# A minibinder against a bacterial ester cyclase

The starting design is an 82-residue minibinder that lays its second strand along a strand of the target, a bacterial ester cyclase, and rests two helices on the neighbouring sheet.

Target: MDNKMIVQRLVDEVINGRQLDVLDELCTPALAPKLRLAFMQFLEAFGDWRQTVVELVAEADTVVARFRCEGTQTGDWLGLPATGRRMRIDEVYFFRIENGRIVRLWGLEDTWTRRRQLAGEDARLGELGSLS

Starting design: GFFRVTFPLGEHQMVLFIYMDDKDDDDEETKKIKKDAEEAADAAAKAAGEEAAKKILIDFLAKLEGGMSEKVVEIVKEFLSN

A model of the two together, with the target as the first chain:
């Protein structure tokens, strides 16, 4: 399976398909449980969470992806009570893949813009800097 | 393990999340990554403007990856410009 397909399966099957056990196929044993916990948090808070791959580039052992993440906040999340508001925001993630498995990832999230969409205009208050 | 560092970029708060395969906290590479990330974030917070702060973040990402192609740099730059 090429490295781009590993990331595409992460989005399609794990995140959008809610098949969290697929992480055991896509990630190393050490990484999989960490991602499972992280994904459960936002998938529970955003019941309709959907993620789209906007850009996907594979170079050597790294895949770089720009994702578009959408959802309605129907549950509490990181101290922000459920607002019922919709978010739509991009993220950029880097995946290191070795022997057909993700061994690490890191990415950039614009947490203030996301909070502003979810909590409204007052999202710029200092409280939001501590929640993400 | 799981690690995060915050880069204040003007009207944005850009958080870098890092997930690594099982690492001993005493591992010298892990300590260096954490130290370098915190130094980069501090430098970005003290930068003389949003564009200077973005450059600091991009330079750190390139260091973390051991280099980045122009194509990858453009993806990051476009993302940071939105």
């Amino acid at each position: 399976m090429d490295n781009k397909m590993i990331v595409q399966r992460l989005v399609d099957e794990v995140i959008n398909g809610r098949q969290l056990d697929v992480l055991d196929e896509l990630c190393t044993p050490a990484l999989a449980p960490k991602l499972r916990l992280a994904f459960m948090q936002f998938l529970e808070a955003f019941g309709d969470w959907r993620q789209t791959v906007v850009e996907l580039v594979a170079e050597a052992d790294t895949v770089v992806a720009r994702f578009r993440c959408e959802g309605t906040q129907t549950g509490d999340w990181l101290g922000l009570p459920a607002t019922g508001r919709r978010m739509r925001i991009d993220e950029v993630y880097f995946f290191r893949i070795e022997n057909g498995r993700i061994v690490r990832l890191w990415g950039l999230e614009d947490t203030w813009t996301r909070r502003r969409q979810l909590a409204g205009e007052d999202a710029r208050l200092g409280e939001l800097g501590s929640l993400s | 393990g799981f690690f995060r560092v915050t880069f204040p970029l003007g009207e944005h708060q850009m958080v870098l999340f890092i997930y690594m395969d099982d690492k001993d906290d005493d591992d010298e590479e892990t300590k260096k990554i954490k130290k370098d990330a915190e130094e980069a974030a501090d430098a970005a917070a003290k930068a003389a403007g949003e564009e200077a702060a973005k450059k600091i973040l991009i330079d750190f990402l390139a260091k973390l990856e051991g280099g980045m192609s122009e194509k990858v740099v453009e993806i990051v730059k476009e993302f940071l410009s939105n």

Binder V15, F17 and Y19 form backbone hydrogen bonds with target E109, G107 and L105. Binder helices 2 and 3 cover a largely hydrophobic surface that includes target V57, V92, F94, W106 and L108.

All structures and outcomes here are computed, and none has been confirmed by experiment. Each step mutates the binder and is compared with the baseline, the best design so far.

## The strand and the helices beside it

Step 1 combines H12->L, M20->L and E65->D. H12 hydrogen-bonds to target D110 and T113, and M20 touches target K34 and R104. E65 lies on target F94 and W106, with a hydrogen bond to T62 and a salt bridge to R96. With these mutations in place, predicted binding falls sharply. No reliable pose emerges, so the cause cannot be traced.

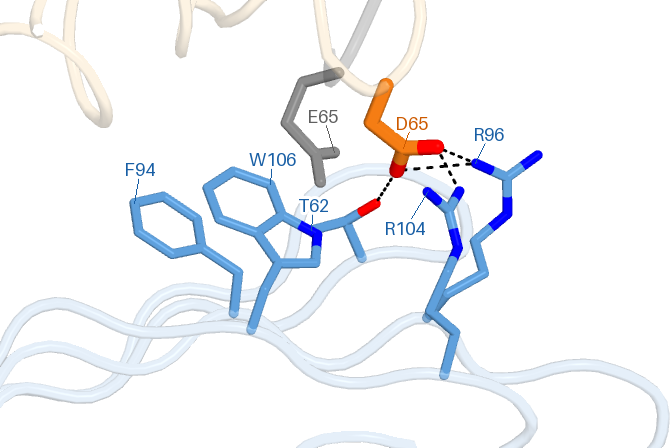
E65->D near target T62, F94, R96 and W106, with the old side chain gray, the new one orange and target residues blue. In every panel, a dashed line is a polar contact in that particular model; the text follows the consensus of the predictions, so the two can differ.

Step 2 makes L16->W, L57->M and I75->Y. L16 rests on target W106 and L108, L57 on target L108, and I75 on target V57. The mutant should bind far less avidly than the baseline. Its placement is uncertain, though larger side chains may crowd these snug contacts.

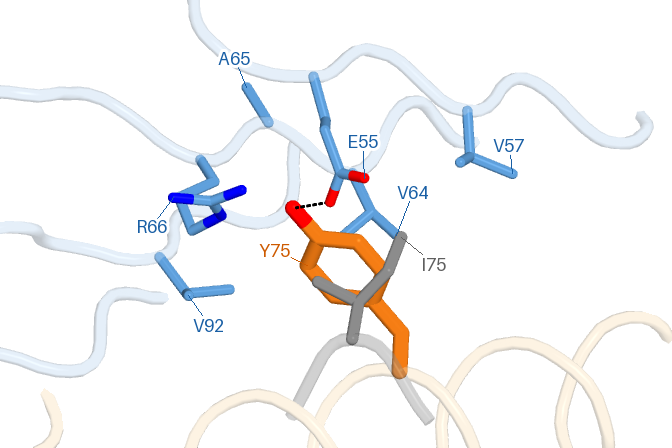
I75->Y near target E55, V57, V64 and V92.

Step 3 makes M14->I, L57->D and L64->M. M14 lies along target L108, E109 and D110, while L57 and L64 cover target L108 and W106. Predicted binding trails the baseline by a wide margin, again without a dependable pose. A carboxylate against target L108 is a plausible liability, but it is not tested alone.

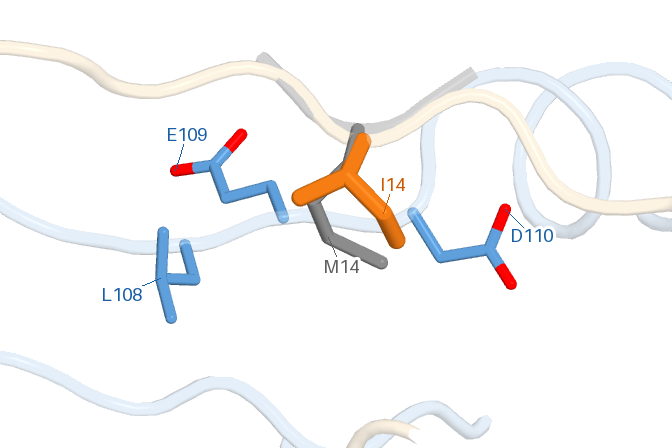
M14->I beside target L108, E109 and D110.

Step 4, E65->N, replaces only the glutamate that reaches target T62, F94, R96 and W106. This binder should hold the target more avidly than the baseline, and it becomes the new baseline. N65 stays on F94 and W106, trading the salt bridge for a backbone hydrogen bond with R96. Binder L61 gains contact with target L108, while binder Q13 loses its bonds to target T111. A neutral amide may suit the aromatic surface better than a charge.

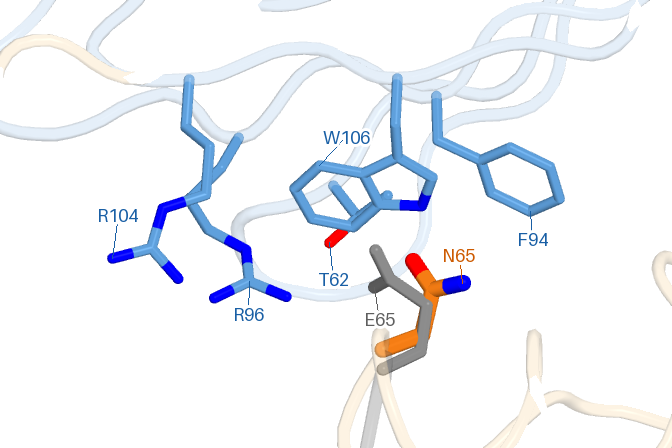
E65->N among target T62, F94, R96 and W106.

## The loops and the edge of helix 3

Step 5, Q13->M, changes a loop residue resting on target W112. With methionine in place, predicted binding falls. M13 makes a backbone bond to target T111, but binder M14 and L16 lose packing along target G107 to E109, which may outweigh it.

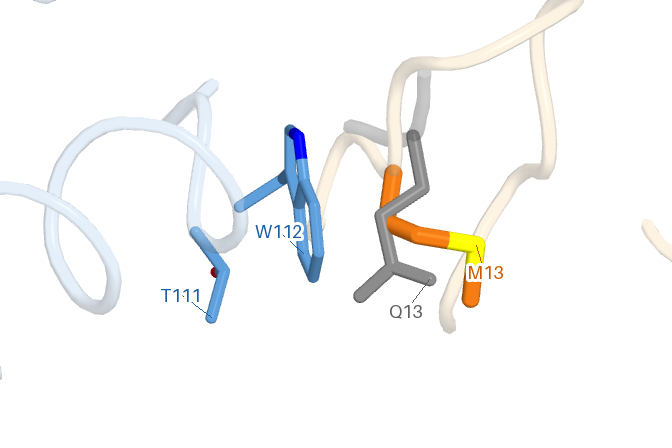
Q13->M beside target T111 and W112.

Step 6, S69->M, replaces a serine hydrogen-bonded to target E59. The mutant should bind much less avidly than the baseline. M69 leans on E59 and bonds to it only through the backbone, and the strand loses the same packing as in step 5. A small hydroxyl probably suits this carboxylate better than a long side chain.

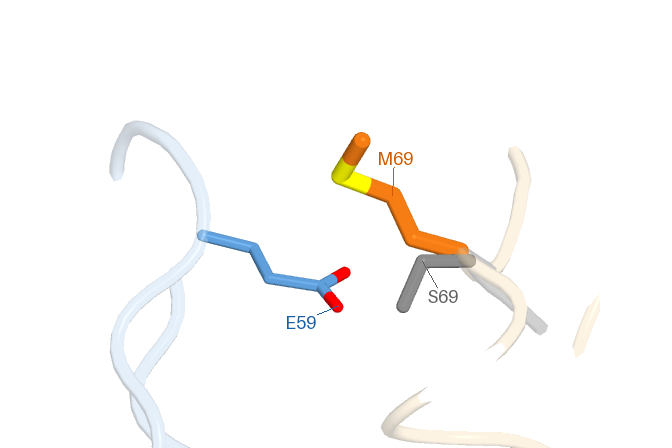
S69->M next to target E59.

Step 7 pairs L57->T with E78->K. L57 covers target L108, and E78 sits near the like charge of target E55. Modelled binding is weaker than the baseline's. K78 forms a salt bridge with E55, but T57 hardly reaches L108, and binder M14 also leaves it. Lost hydrophobic cover may cost more than the charge pair returns.

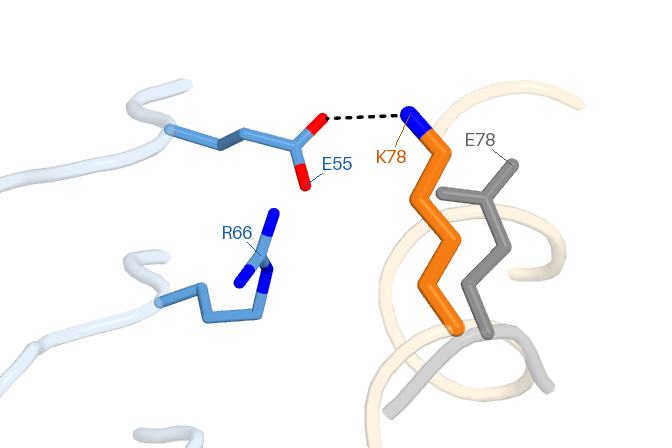
E78->K near target E55 and R66.

Step 8 pairs E11->K with H12->N. E11 grazes target W112, while H12 rests on it and hydrogen-bonds to target D110. The binder is expected to bind more avidly than the baseline, and both mutations carry forward. The new residues only brush W112, but the strand appears to slide by one residue: binder L16 now pairs with target E109, M14 pairs with target W112, and F17 lies on target W106. Releasing the histidine's hold may permit a better register.

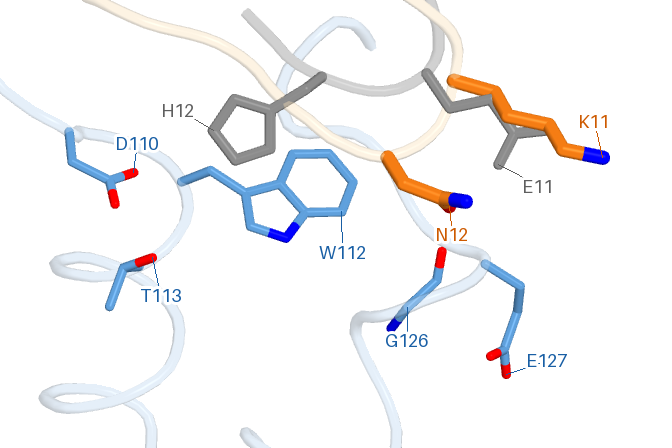
H12->N and E11->K near target D110, W112 and T113.

Step 9 makes K71->V and E78->L. K71 lies on target V57, and E78, though near target E55, forms a salt bridge with target R66. With both in place, predicted binding drops. V71 scarcely reaches V57, L78 has no lasting contact, and the pose shifts, restoring the older pairing of binder V15 with target E109. Long, charged side chains may help to position this helix.

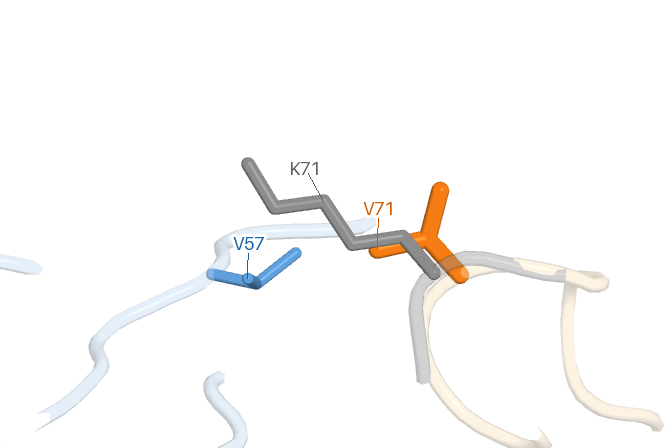
K71->V beside target V57.

Step 10 combines D21->K, I33->F and E78->P. D21 touches target K34 and R104, I33 grazes target R104, and E78 pairs with target R66. The mutant should bind far less avidly than the baseline. K21 keeps the same contacts, while F33 and P78 make no steady ones. Proline may distort helix 3, and lysine brings positive charge to an already basic patch.

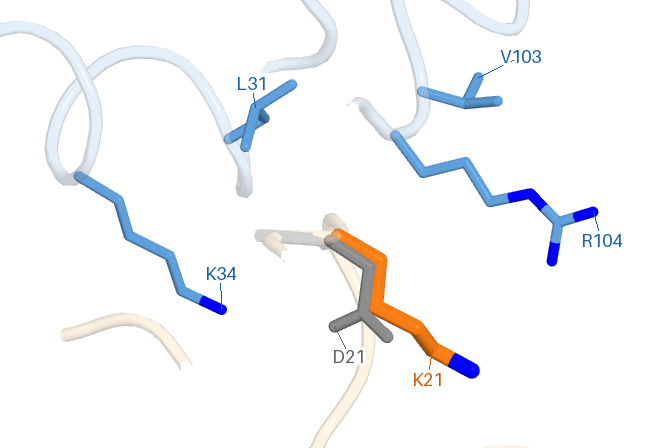
D21->K near target L31, K34, V103 and R104.

## Along the paired strand

Step 11 makes Q13->W, L16->W and D21->Q. Q13 brushes target W112, L16 pairs with target E109 and touches T111, and D21 meets target K34 and R104. Predicted binding resembles that of the baseline, which stays. W13 rests on W112, W16 extends to target L78 and R114, and Q21 keeps the old contacts. In this register position 16 seems to have room for bulk, but the added contacts bring no net gain.

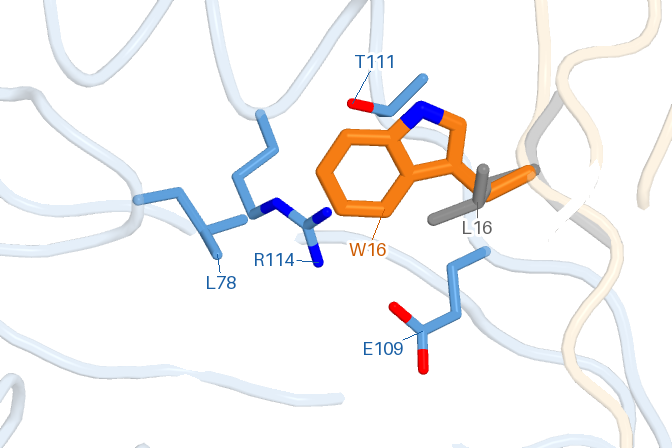
L16->W among target L78, E109, T111 and R114.

Step 12 combines M14->E, I18->T and M20->F. M14 contacts target T111 and W112, and I18 pairs with target G107 and lies on E109. M20 pairs with target L105 and touches L31, K34 and L35. This binder should bind more avidly than the baseline, and all three mutations are kept. E14 hydrogen-bonds to T111 and forms a salt bridge with target R115, T18 hydrogen-bonds to E109, and F20 leaves L31 but reaches target A38. Each seems well matched to its surroundings, though their shares cannot be separated.

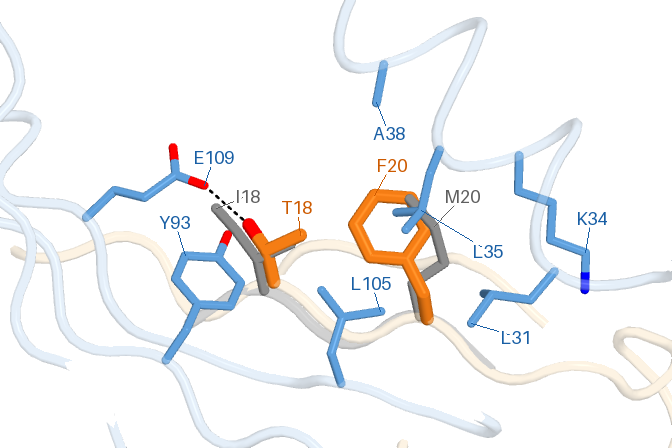
M20->F and I18->T near target K34, L35, A38, L105 and E109.

## The rim and the packing beneath it

Step 13, E29->W, replaces a helix 1 glutamate that forms a salt bridge with target R104. With tryptophan in place, predicted binding stays level, and the baseline stands. W29 only skims R104, so the bridge seems dispensable.

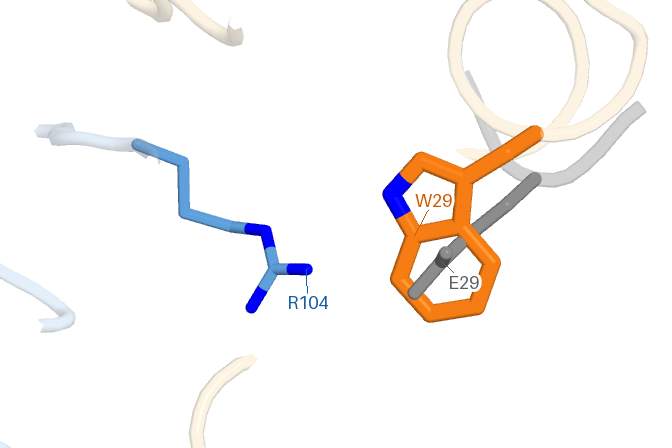
E29->W beside target R104.

Step 14 pairs E14->G with S69->K. E14 engages target T111, W112 and R115, and S69 bonds to target E59. The mutant should bind much less avidly than the baseline, and it has no trustworthy pose. Glycine cannot make the side-chain contacts and may loosen the strand, while lysine, like methionine, may be too long for position 69.

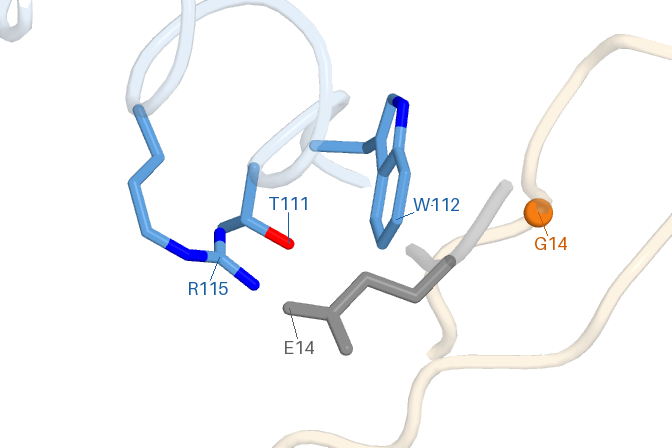
E14->G near target T111, W112 and R115, with the variant laid onto the earlier design's pose.

Step 15 makes L61->M and F79->L. L61 touches target L108, and F79 spans target D90 to V92 and L108 to D110. Predicted binding is comparable to the baseline's, so neither is kept. M61 adds target F94 and W106, while L79 gives up E109 and D110. The changes may offset each other, or both sites may accept varied hydrophobic residues.

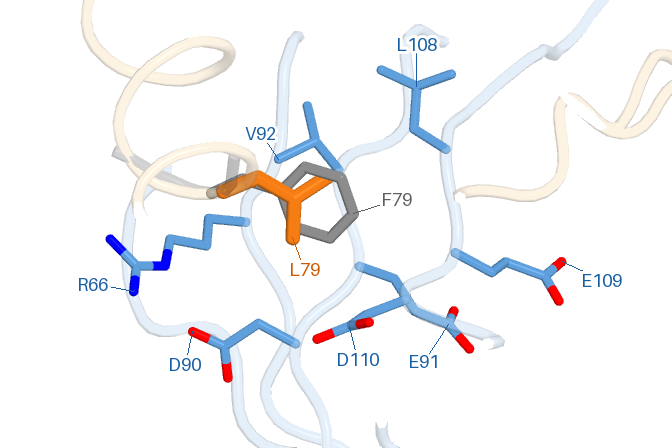
F79->L near target D90, E91, V92 and L108.

Step 16, K11->E, reverts a lysine that only brushes target W112. The binder should bind about as avidly as the baseline, and K11 stays. E11 is just as detached, which suggests that H12->N drove the gain in step 8.

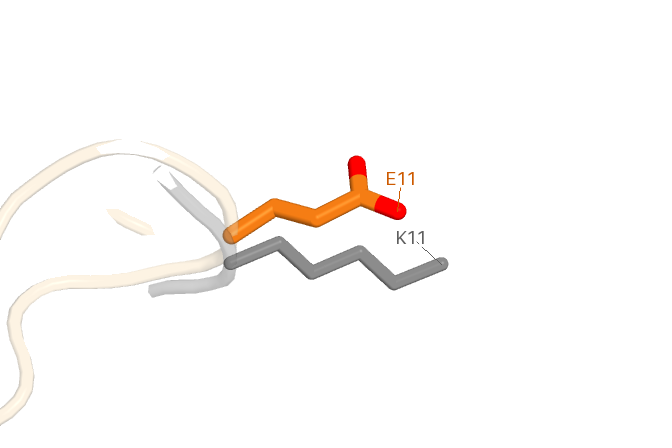
K11->E, with no target residue close enough to be drawn.

Step 17 pairs E14->W with F20->E. E14 holds target T111, W112 and R115, and F20 sits against target K34, L35, A38 and L105. With both in place, predicted binding falls steeply. W14 makes only a backbone bond to T111. E20 gains a salt bridge with K34 but loses L35 and A38, and binder T18 and D22 lose hydrogen bonds. The sites probably prefer the original arrangement of charge and ring.

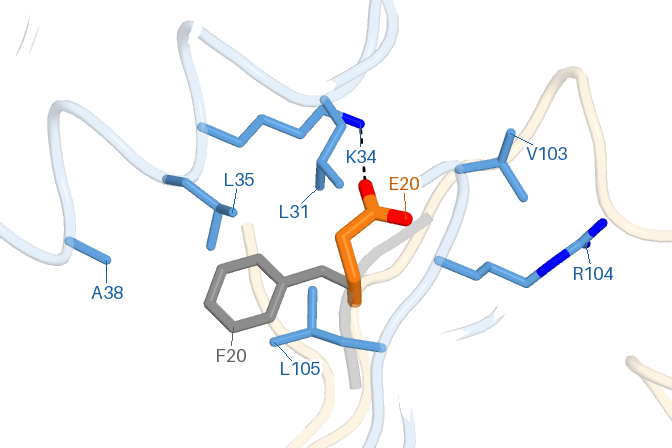
F20->E among target L31, K34, L35, A38 and L105.

## What the target wants from a binder

The best design comes from step 12 and carries E11->K, H12->N, M14->E, I18->T, M20->F and E65->N. It has a confidently modelled interface and is predicted to bind far better than the start.

Final design: GFFRVTFPLGKNQEVLFTYFDDKDDDDEETKKIKKDAEEAADAAAKAAGEEAAKKILIDFLAKLNGGMSEKVVEIVKEFLSN

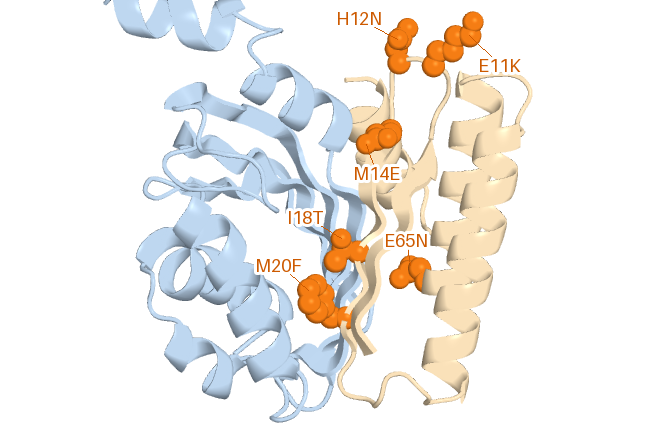
The final complex, with the target pale blue, the binder pale orange and side chains that differ from the start as orange spheres.

The predictions favor a strand whose positions 16, 18, 20 and 22 pair with target E109, G107, L105 and V103. Along it, they favor asparagine at 12, an acid at 14 facing target R115, a hydroxyl at 18 for target E109, and an aromatic ring at 20 against target L35 and A38. Most of these preferences come from combined mutations.

On the helical side, they favor hydrophobic residues at binder 57, 61, 64, 72, 75 and 79 to cover the target's sheet, a neutral amide at 65, and serine at 69 for target E59. Binder positions 11 and 29 look tolerant. Long side chains at 69, polar ones at 57, an acid at 20 and proline in helix 3 all appear in designs predicted to bind worse, and a new salt bridge does not appear to make up for lost hydrophobic packing.